Interviewer: What surface of the target does the binder cover?

Designer: A patch of helices and adjoining loops on R02472, an uncharacterized protein from Rhizobium meliloti. The binder is a nanobody. The structures and binding effects may be plausible, but all are computed, not measured.

Interviewer: The target sequence is: MRAAAPALSLLLCCTAPANAQQPEPDCRKAVSQMDLNICADQDYRAADAELNKTYRLVVAAMQATDKELGDIDAAYAGALEALKKAQRAWIGYRDGQCELAGFEARGGSMEPMLVSGCLAELTRKRTAELKELMESAEN

The starting nanobody, our first reference, is: QLQLVESGGGLVQAGGSMRLSCAASGSISDYPMGWHRQAPGKQRELVAAIAGDVTDYDDSVKGRFTISRDNTKNTVYLQMNSLKVEDTAVYYCARIVINDGAYLYWGQGTQVTVSS

Modelled complex:
Amino acid sequence: MRAAAPALSLLLCCTAPANAQQPEPDCRKAVSQMDLNICADQDYRAADAELNKTYRLVVAAMQATDKELGDIDAAYAGALEALKKAQRAWIGYRDGQCELAGFEARGGSMEPMLVSGCLAELTRKRTAELKELMESAEN
Amino acid sequence: QLQLVESGGGLVQAGGSMRLSCAASGSISDYPMGWHRQAPGKQRELVAAIAGDVTDYDDSVKGRFTISRDNTKNTVYLQMNSLKVEDTAVYYCARIVINDGAYLYWGQGTQVTVSS
């Protein structure tokens, strides 16, 4: 009879802020599995941010390499494309390996913590590799 | 790199007590530390955690187990009282989250076997 009332009810339900983010736990004091999962994810996100910062610097270094080599011979350029190819493959490796790391607790509340811990570790190792690459290019 | 070495496991009768130790090769004072266990055919689970003066326990061990640490010795302890057969597992110590190379490290573990 009045279809507008059902649509209004749906809109009100959809606009409820039912899942507002909780304040971040103090990860130096985290002791519940839920807080530990949050803290492991935050640590991965910090590692990821540092990787992205480093990657942007390495991109710039590879662009400079390609300009120098391309000025000699256009067929010598390709460092940036090789970097991008390597990074895409590395992302697939990281994600698969860390999915496996979570299987010790598959289906349990600890699984996200194990996945995030693996992600953070591999991401920091990758950042170190890229820093070494950038240092070599700067010689 | 931080190394964690668990010790103190073994065979104990149901109703008995046992204390596990976890020696760390570096400082643990600023980090959450935990004891985890994995029984045969079961997933690894957090049993007890400590961060600063705050502790938490899995419901299955609350009132029976006590986690503690001695920061001057870089050692974490798990006092286990009123042991039950279902407490039989390999027990692992972990440093759980840090900002610089967050890394959940498990030692080799220590076997606890509770006989009826």

Numbering runs sequentially along each chain, not by an antibody scheme. Each mutant is built on the reference, the best design so far, and compared with it. What does P32K+D56F+I98V do?

Designer: It alters one residue in each binding loop: CDR1, CDR2 and CDR3. The starting nanobody has no reliable placement on the target, so the old residues have no contacts to describe. Predicted binding is about unchanged. The mutant's placement is just as uncertain, and the reference stays.

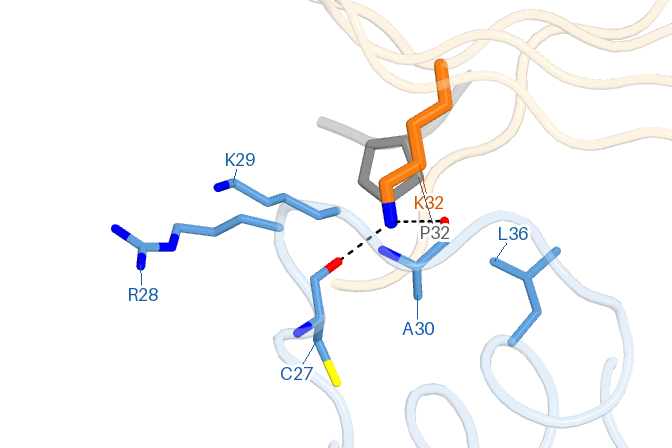
P32K beside target C27 to A30 and L36, with the old side chain gray, the new one orange and target residues blue. These views use one predicted model apiece and draw its polar contacts as dashes; only those that persist from model to model count as bonds in the text.

Interviewer: What about D100Q+G101E+A102Y?

Designer: These are consecutive CDR3 residues, again without known partners. The combination is computed to be unfavorable. It adds bulk and removes a flexible glycine, but with no dependable pose, contacts cannot explain the result.

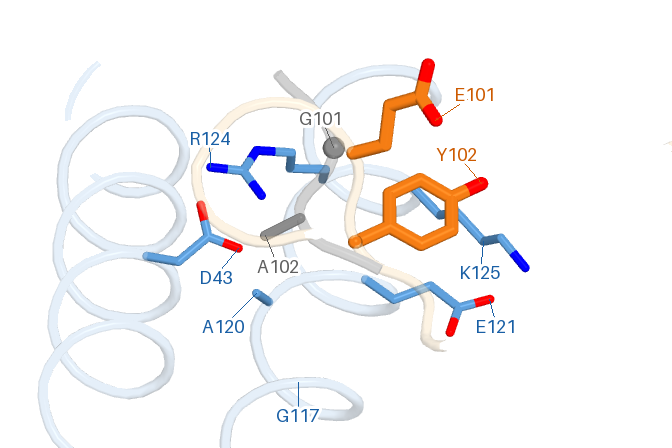
A102Y and G101E, with target residues including D43, E121 and R124.

Interviewer: And D56F+N99E+L104Y?

Designer: This removes an acid from CDR2 and adds an acid and a ring to CDR3, at positions whose contacts are undefined. It is predicted to impair binding. The complex remains unresolved, and so does the cause.

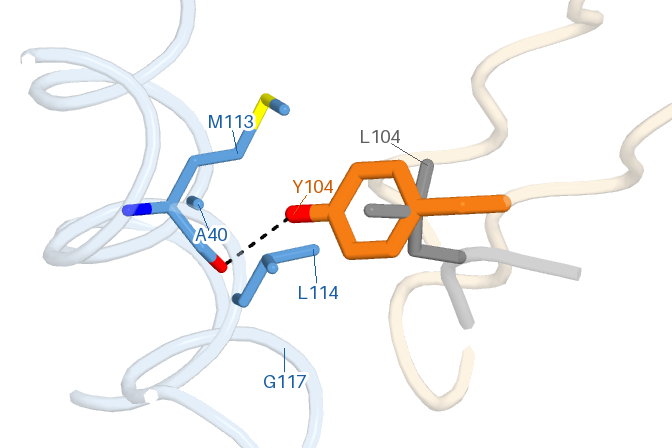
L104Y with target A40, M113, L114 and G117.

Interviewer: How does V97D+Y103R fare?

Designer: Two uncharged CDR3 residues with no assignable contacts become charged. The pair is predicted to improve binding greatly and becomes the reference. The nanobody now has a defined pose, yet neither D97 nor R103 touches the target consistently. They may influence the loop's shape, but this mutant cannot separate their roles.

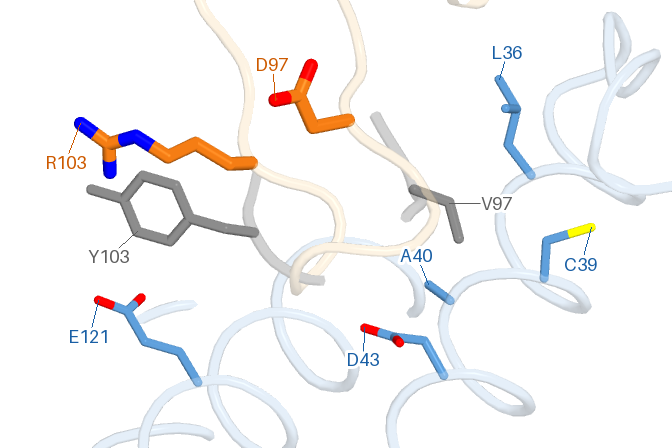
Y103R and V97D with target L36, C39, A40, D43 and E121.

Interviewer: What happens with V54Q+D56T+L104F?

Designer: In the reference, V54 rests against target K29 and V31, D56 against V31, and L104 against M113. Replacing all three is computed to be strongly unfavorable. The defined pose disappears. Disturbing CDR2's fit against the target loop could contribute, though no single substitution can be blamed.

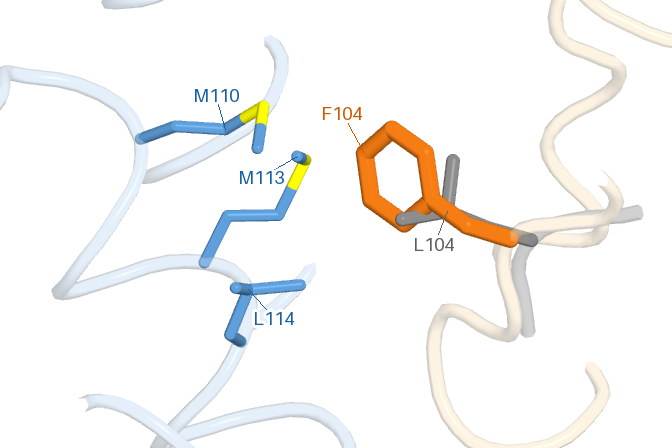
L104F with target M110, M113 and L114.

Interviewer: And A49I+I98Y+D100N?

Designer: A49 in CDR2 meets target V31. In CDR3, I98 lies on target L36, C39 and A40, while D100 grazes D43 and R124. The mutant is predicted to impair binding severely and cannot be placed reliably. Two packing residues grow at once, so crowding is a reasonable guess.

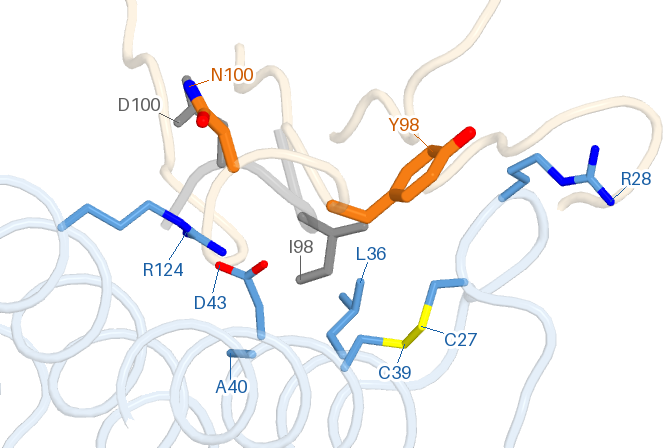
I98Y and D100N, with target residues including L36, C39, D43 and R124.

Interviewer: What about A51V+D56F+I98V?

Designer: A51 in CDR2 touches target K29, D56 touches V31, and I98 covers L36, C39 and A40. This set is computed to be highly unfavorable. No trustworthy pose remains. The larger CDR2 side chains may fit poorly against the target loop, but their effects are entangled with the shortening at position 98.

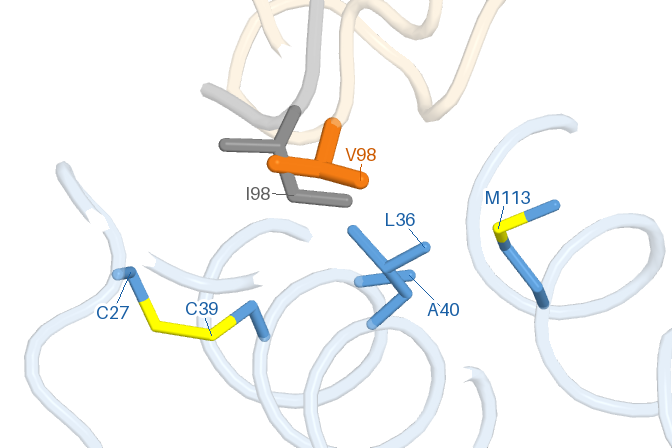
I98V with target C27, L36, C39, A40 and M113.

Interviewer: What does P32K+I98V+L104Y do on this reference?

Designer: P32 sits against target L36, I98 against L36, C39 and A40, and L104 against M113. Together the substitutions are predicted to improve binding, and all three carry forward.

K32 keeps the L36 contact and hydrogen-bonds to the target backbone at C27, R28 and A30. V98 retains L36 and C39. Y104 spreads over target M110, M113 and L114 and hydrogen-bonds to Q33. Lysine's amine suits exposed backbone carbonyls, and an aromatic ring suits a methionine-rich patch, so either or both may account for the gain.

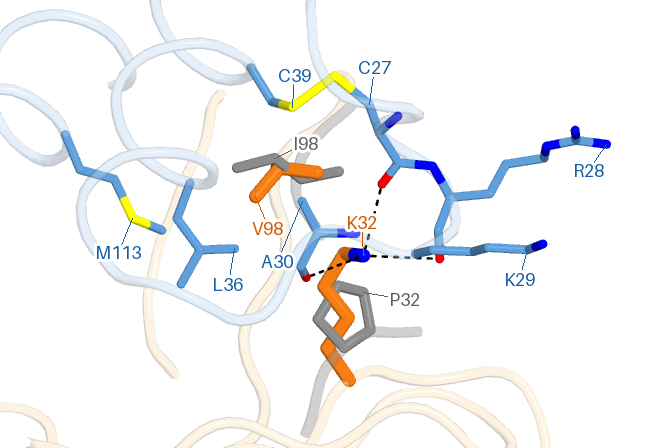
I98V and P32K with target C27 to A30, L36, C39 and M113.

Interviewer: How about K32R alone?

Designer: K32 makes those backbone bonds and leans on target L36. The swap is computed to be roughly neutral, so lysine stays. Arginine reaches the same three backbone positions and also packs against A30, which suggests that either long, positive hydrogen-bond donor can serve.

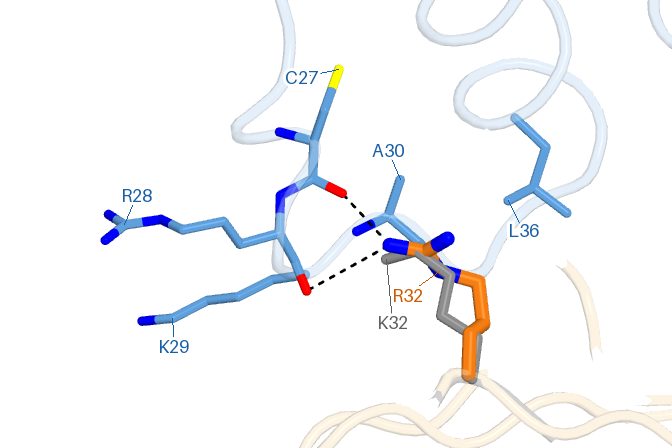
K32R with target C27 to A30 and L36.

Interviewer: And K32Y+V54R?

Designer: K32 bonds to the target loop, and V54 lies against that loop's K29. The pair is predicted to impair binding sharply, leaving no credible pose. Tyrosine probably cannot reproduce lysine's bonds, and arginine may be repelled by target K29. Either could be responsible.

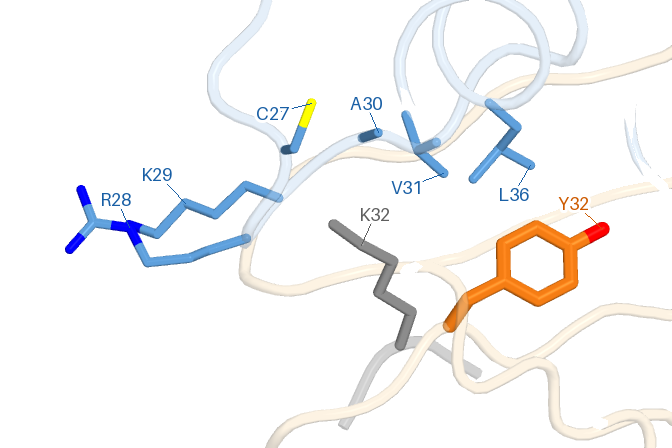
K32Y with target C27 to V31 and L36.

Interviewer: What does D97V do?

Designer: It restores the starting valine where aspartate only brushes target M113. This is computed to be favorable and gives the new reference. Valine makes equally little contact, and a salt bridge from binder R103 to target E121 is lost, so the contacts do not explain the gain. Valine may better support CDR3's conformation. The result also suggests that Y103R drove the earlier gain from V97D+Y103R, although the background has changed.

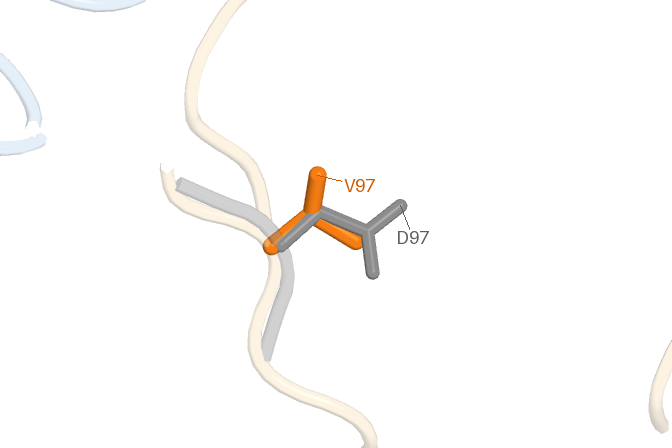
D97V, with no target residue near enough to draw.

Interviewer: What about D56H+I96K+G101N?

Designer: D56 lies on target V31 and S32, I96 in CDR3 on L36, and G101 has a backbone hydrogen bond with D43. The mutant is predicted to impair binding heavily, and its placement becomes unreliable. A charge against leucine or a less flexible turn could each be costly.

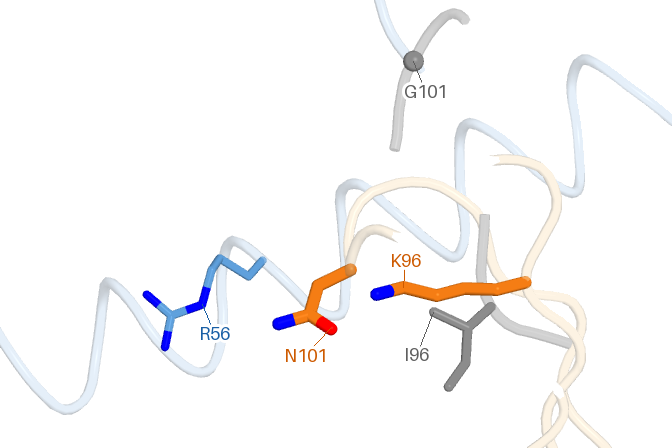
G101N and I96K with target R56, the old binder overlaid on the new pose.

Interviewer: And V97D+D100R+Y104F?

Designer: V97 skims target M113. D100 has a backbone hydrogen bond with target D43, despite their like charges. Y104 covers the methionine patch and bonds to Q33. The combination is computed to be unfavorable.

R100 keeps the backbone bond without the like-charge pairing, F104 keeps the packing but loses the Q33 bond, and binder R103 regains its salt bridge. V97D is a likely contributor, since the reverse substitution helped on its own.

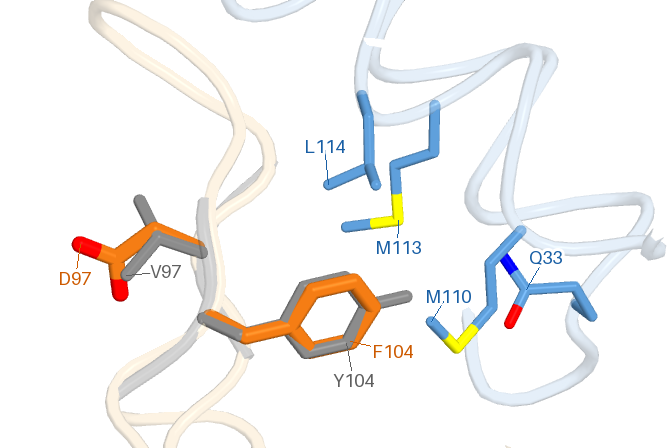
Y104F and V97D with target Q33, M110, M113 and L114.

Interviewer: How does A51E fare?

Designer: In this reference, A51 sits against target K29. Glutamate is computed to be very unfavorable, and the pose is no longer dependable. An acid near lysine might seem attractive, but there may be room only for a small side chain. That would also fit the earlier mutant containing A51V.

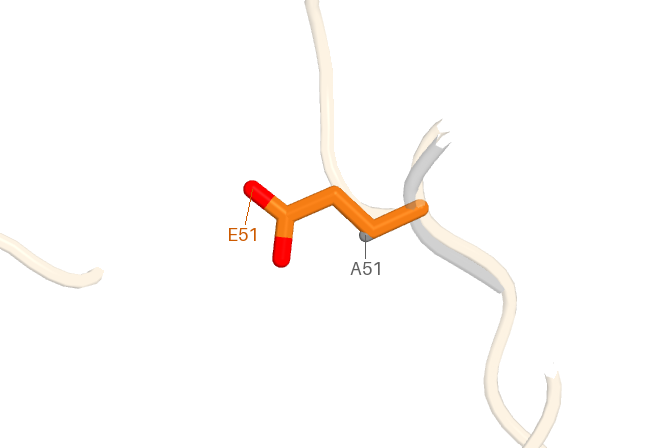
A51E, with the old binder overlaid on the new pose and no target residue near enough to draw.

Interviewer: What about V97I?

Designer: V97 has only a glancing contact with target M113. Predicted binding hardly changes, and valine stays. Isoleucine is just as peripheral, consistent with a preference for a branched nonpolar residue that arises within the nanobody.

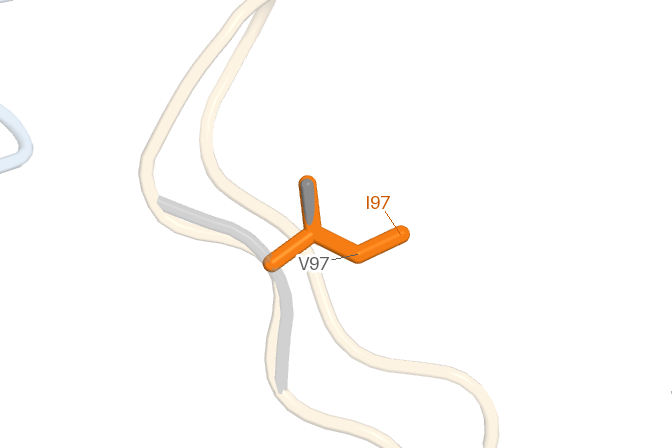
V97I, with no target residue within drawing distance.

Interviewer: And D56F+N99V?

Designer: D56 contacts target V31 and S32, while N99 scarcely reaches D43. The pair is computed to be about neutral and is not kept. Both new residues have the same partners as the old. Position 56 therefore seems able to take a ring, which shifts suspicion toward A51V in A51V+D56F+I98V.

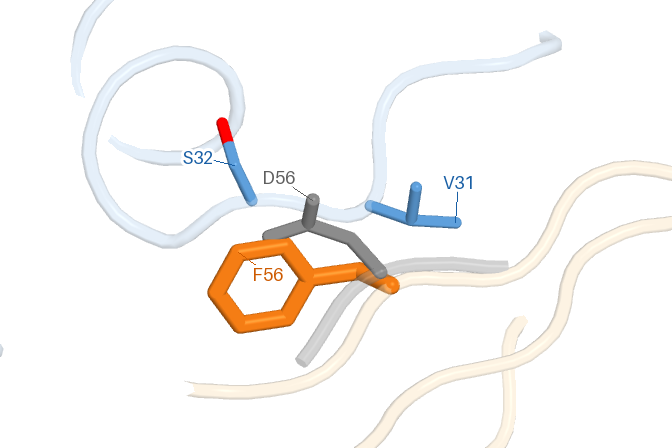
D56F with target V31 and S32.

Interviewer: What does Y104F do by itself?

Designer: Y104 bonds to target Q33 and lies across M110, M113 and L114. Removing its hydroxyl is predicted to leave binding much the same, so the reference stands. Phenylalanine loses the bond but keeps the packing, implying that the ring matters more than the hydroxyl.

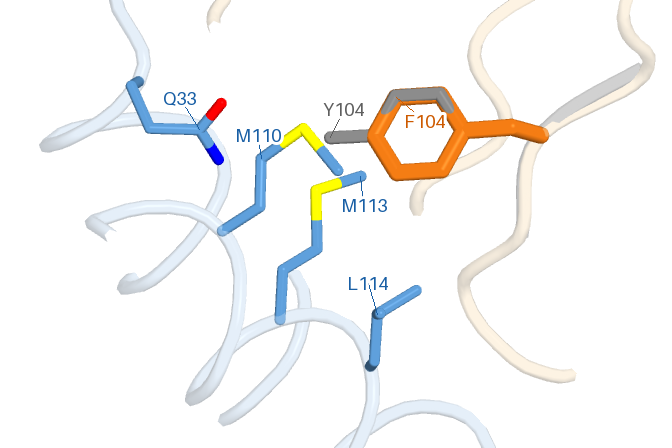
Y104F with target Q33, M110, M113 and L114.

Interviewer: And V98Y+D100Y?

Designer: V98 nestles against target L36 and C39, and D100 has its backbone bond with D43. The pair is predicted to impair binding greatly. Y100 keeps that bond and reaches target R124, but Y98 leaves L36 and C39 for C27. The ring at 98 may be too large for its site, as suspected in the mutant containing I98Y, though neither mutant isolates it.

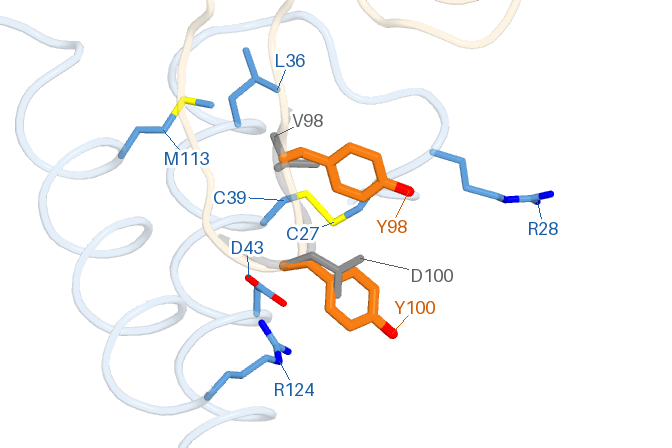
V98Y and D100Y, with target residues including C27, L36, C39, D43 and R124.

Interviewer: Which design ranks best overall?

Designer: The one carrying P32K+I98V+Y103R+L104Y relative to the start. It is predicted to bind far better, with a confidently modelled interface.

Its sequence is: QLQLVESGGGLVQAGGSMRLSCAASGSISDYKMGWHRQAPGKQRELVAAIAGDVTDYDDSVKGRFTISRDNTKNTVYLQMNSLKVEDTAVYYCARIVVNDGARYYWGQGTQVTVSS

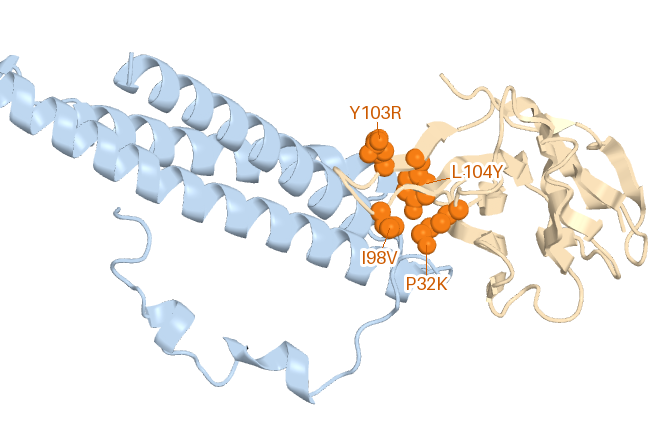
The whole final complex, with the target pale blue, the binder pale orange and side chains that differ from the start as orange spheres.

Interviewer: What does this target want from a binder?

Designer: The predictions favor a long, positive donor at binder position 32, lysine or arginine, facing the backbone of target C27, R28 and A30. At 104 they favor an aromatic ring, tyrosine or phenylalanine, over target M110, M113 and L114, with framework W106 also against M110. Between these sites, aliphatic residues at binder 96 and 98 cover target L36, while 100 and 101 make backbone hydrogen bonds with D43.

Along target K29 and V31, the favored CDR2 keeps compact residues at 49, 51 and 54, with the clearest evidence for alanine at 51. Binder positions 56 and 99 look more tolerant. Valine or isoleucine suits 97, and arginine at 103 appears worth keeping, although direct contacts explain neither preference.

The predictions argue against glutamate at 51 and aspartate at 97. Less certainly, because they appear only in combinations, tyrosine at 32 or 98 and lysine at 96 are also best avoided.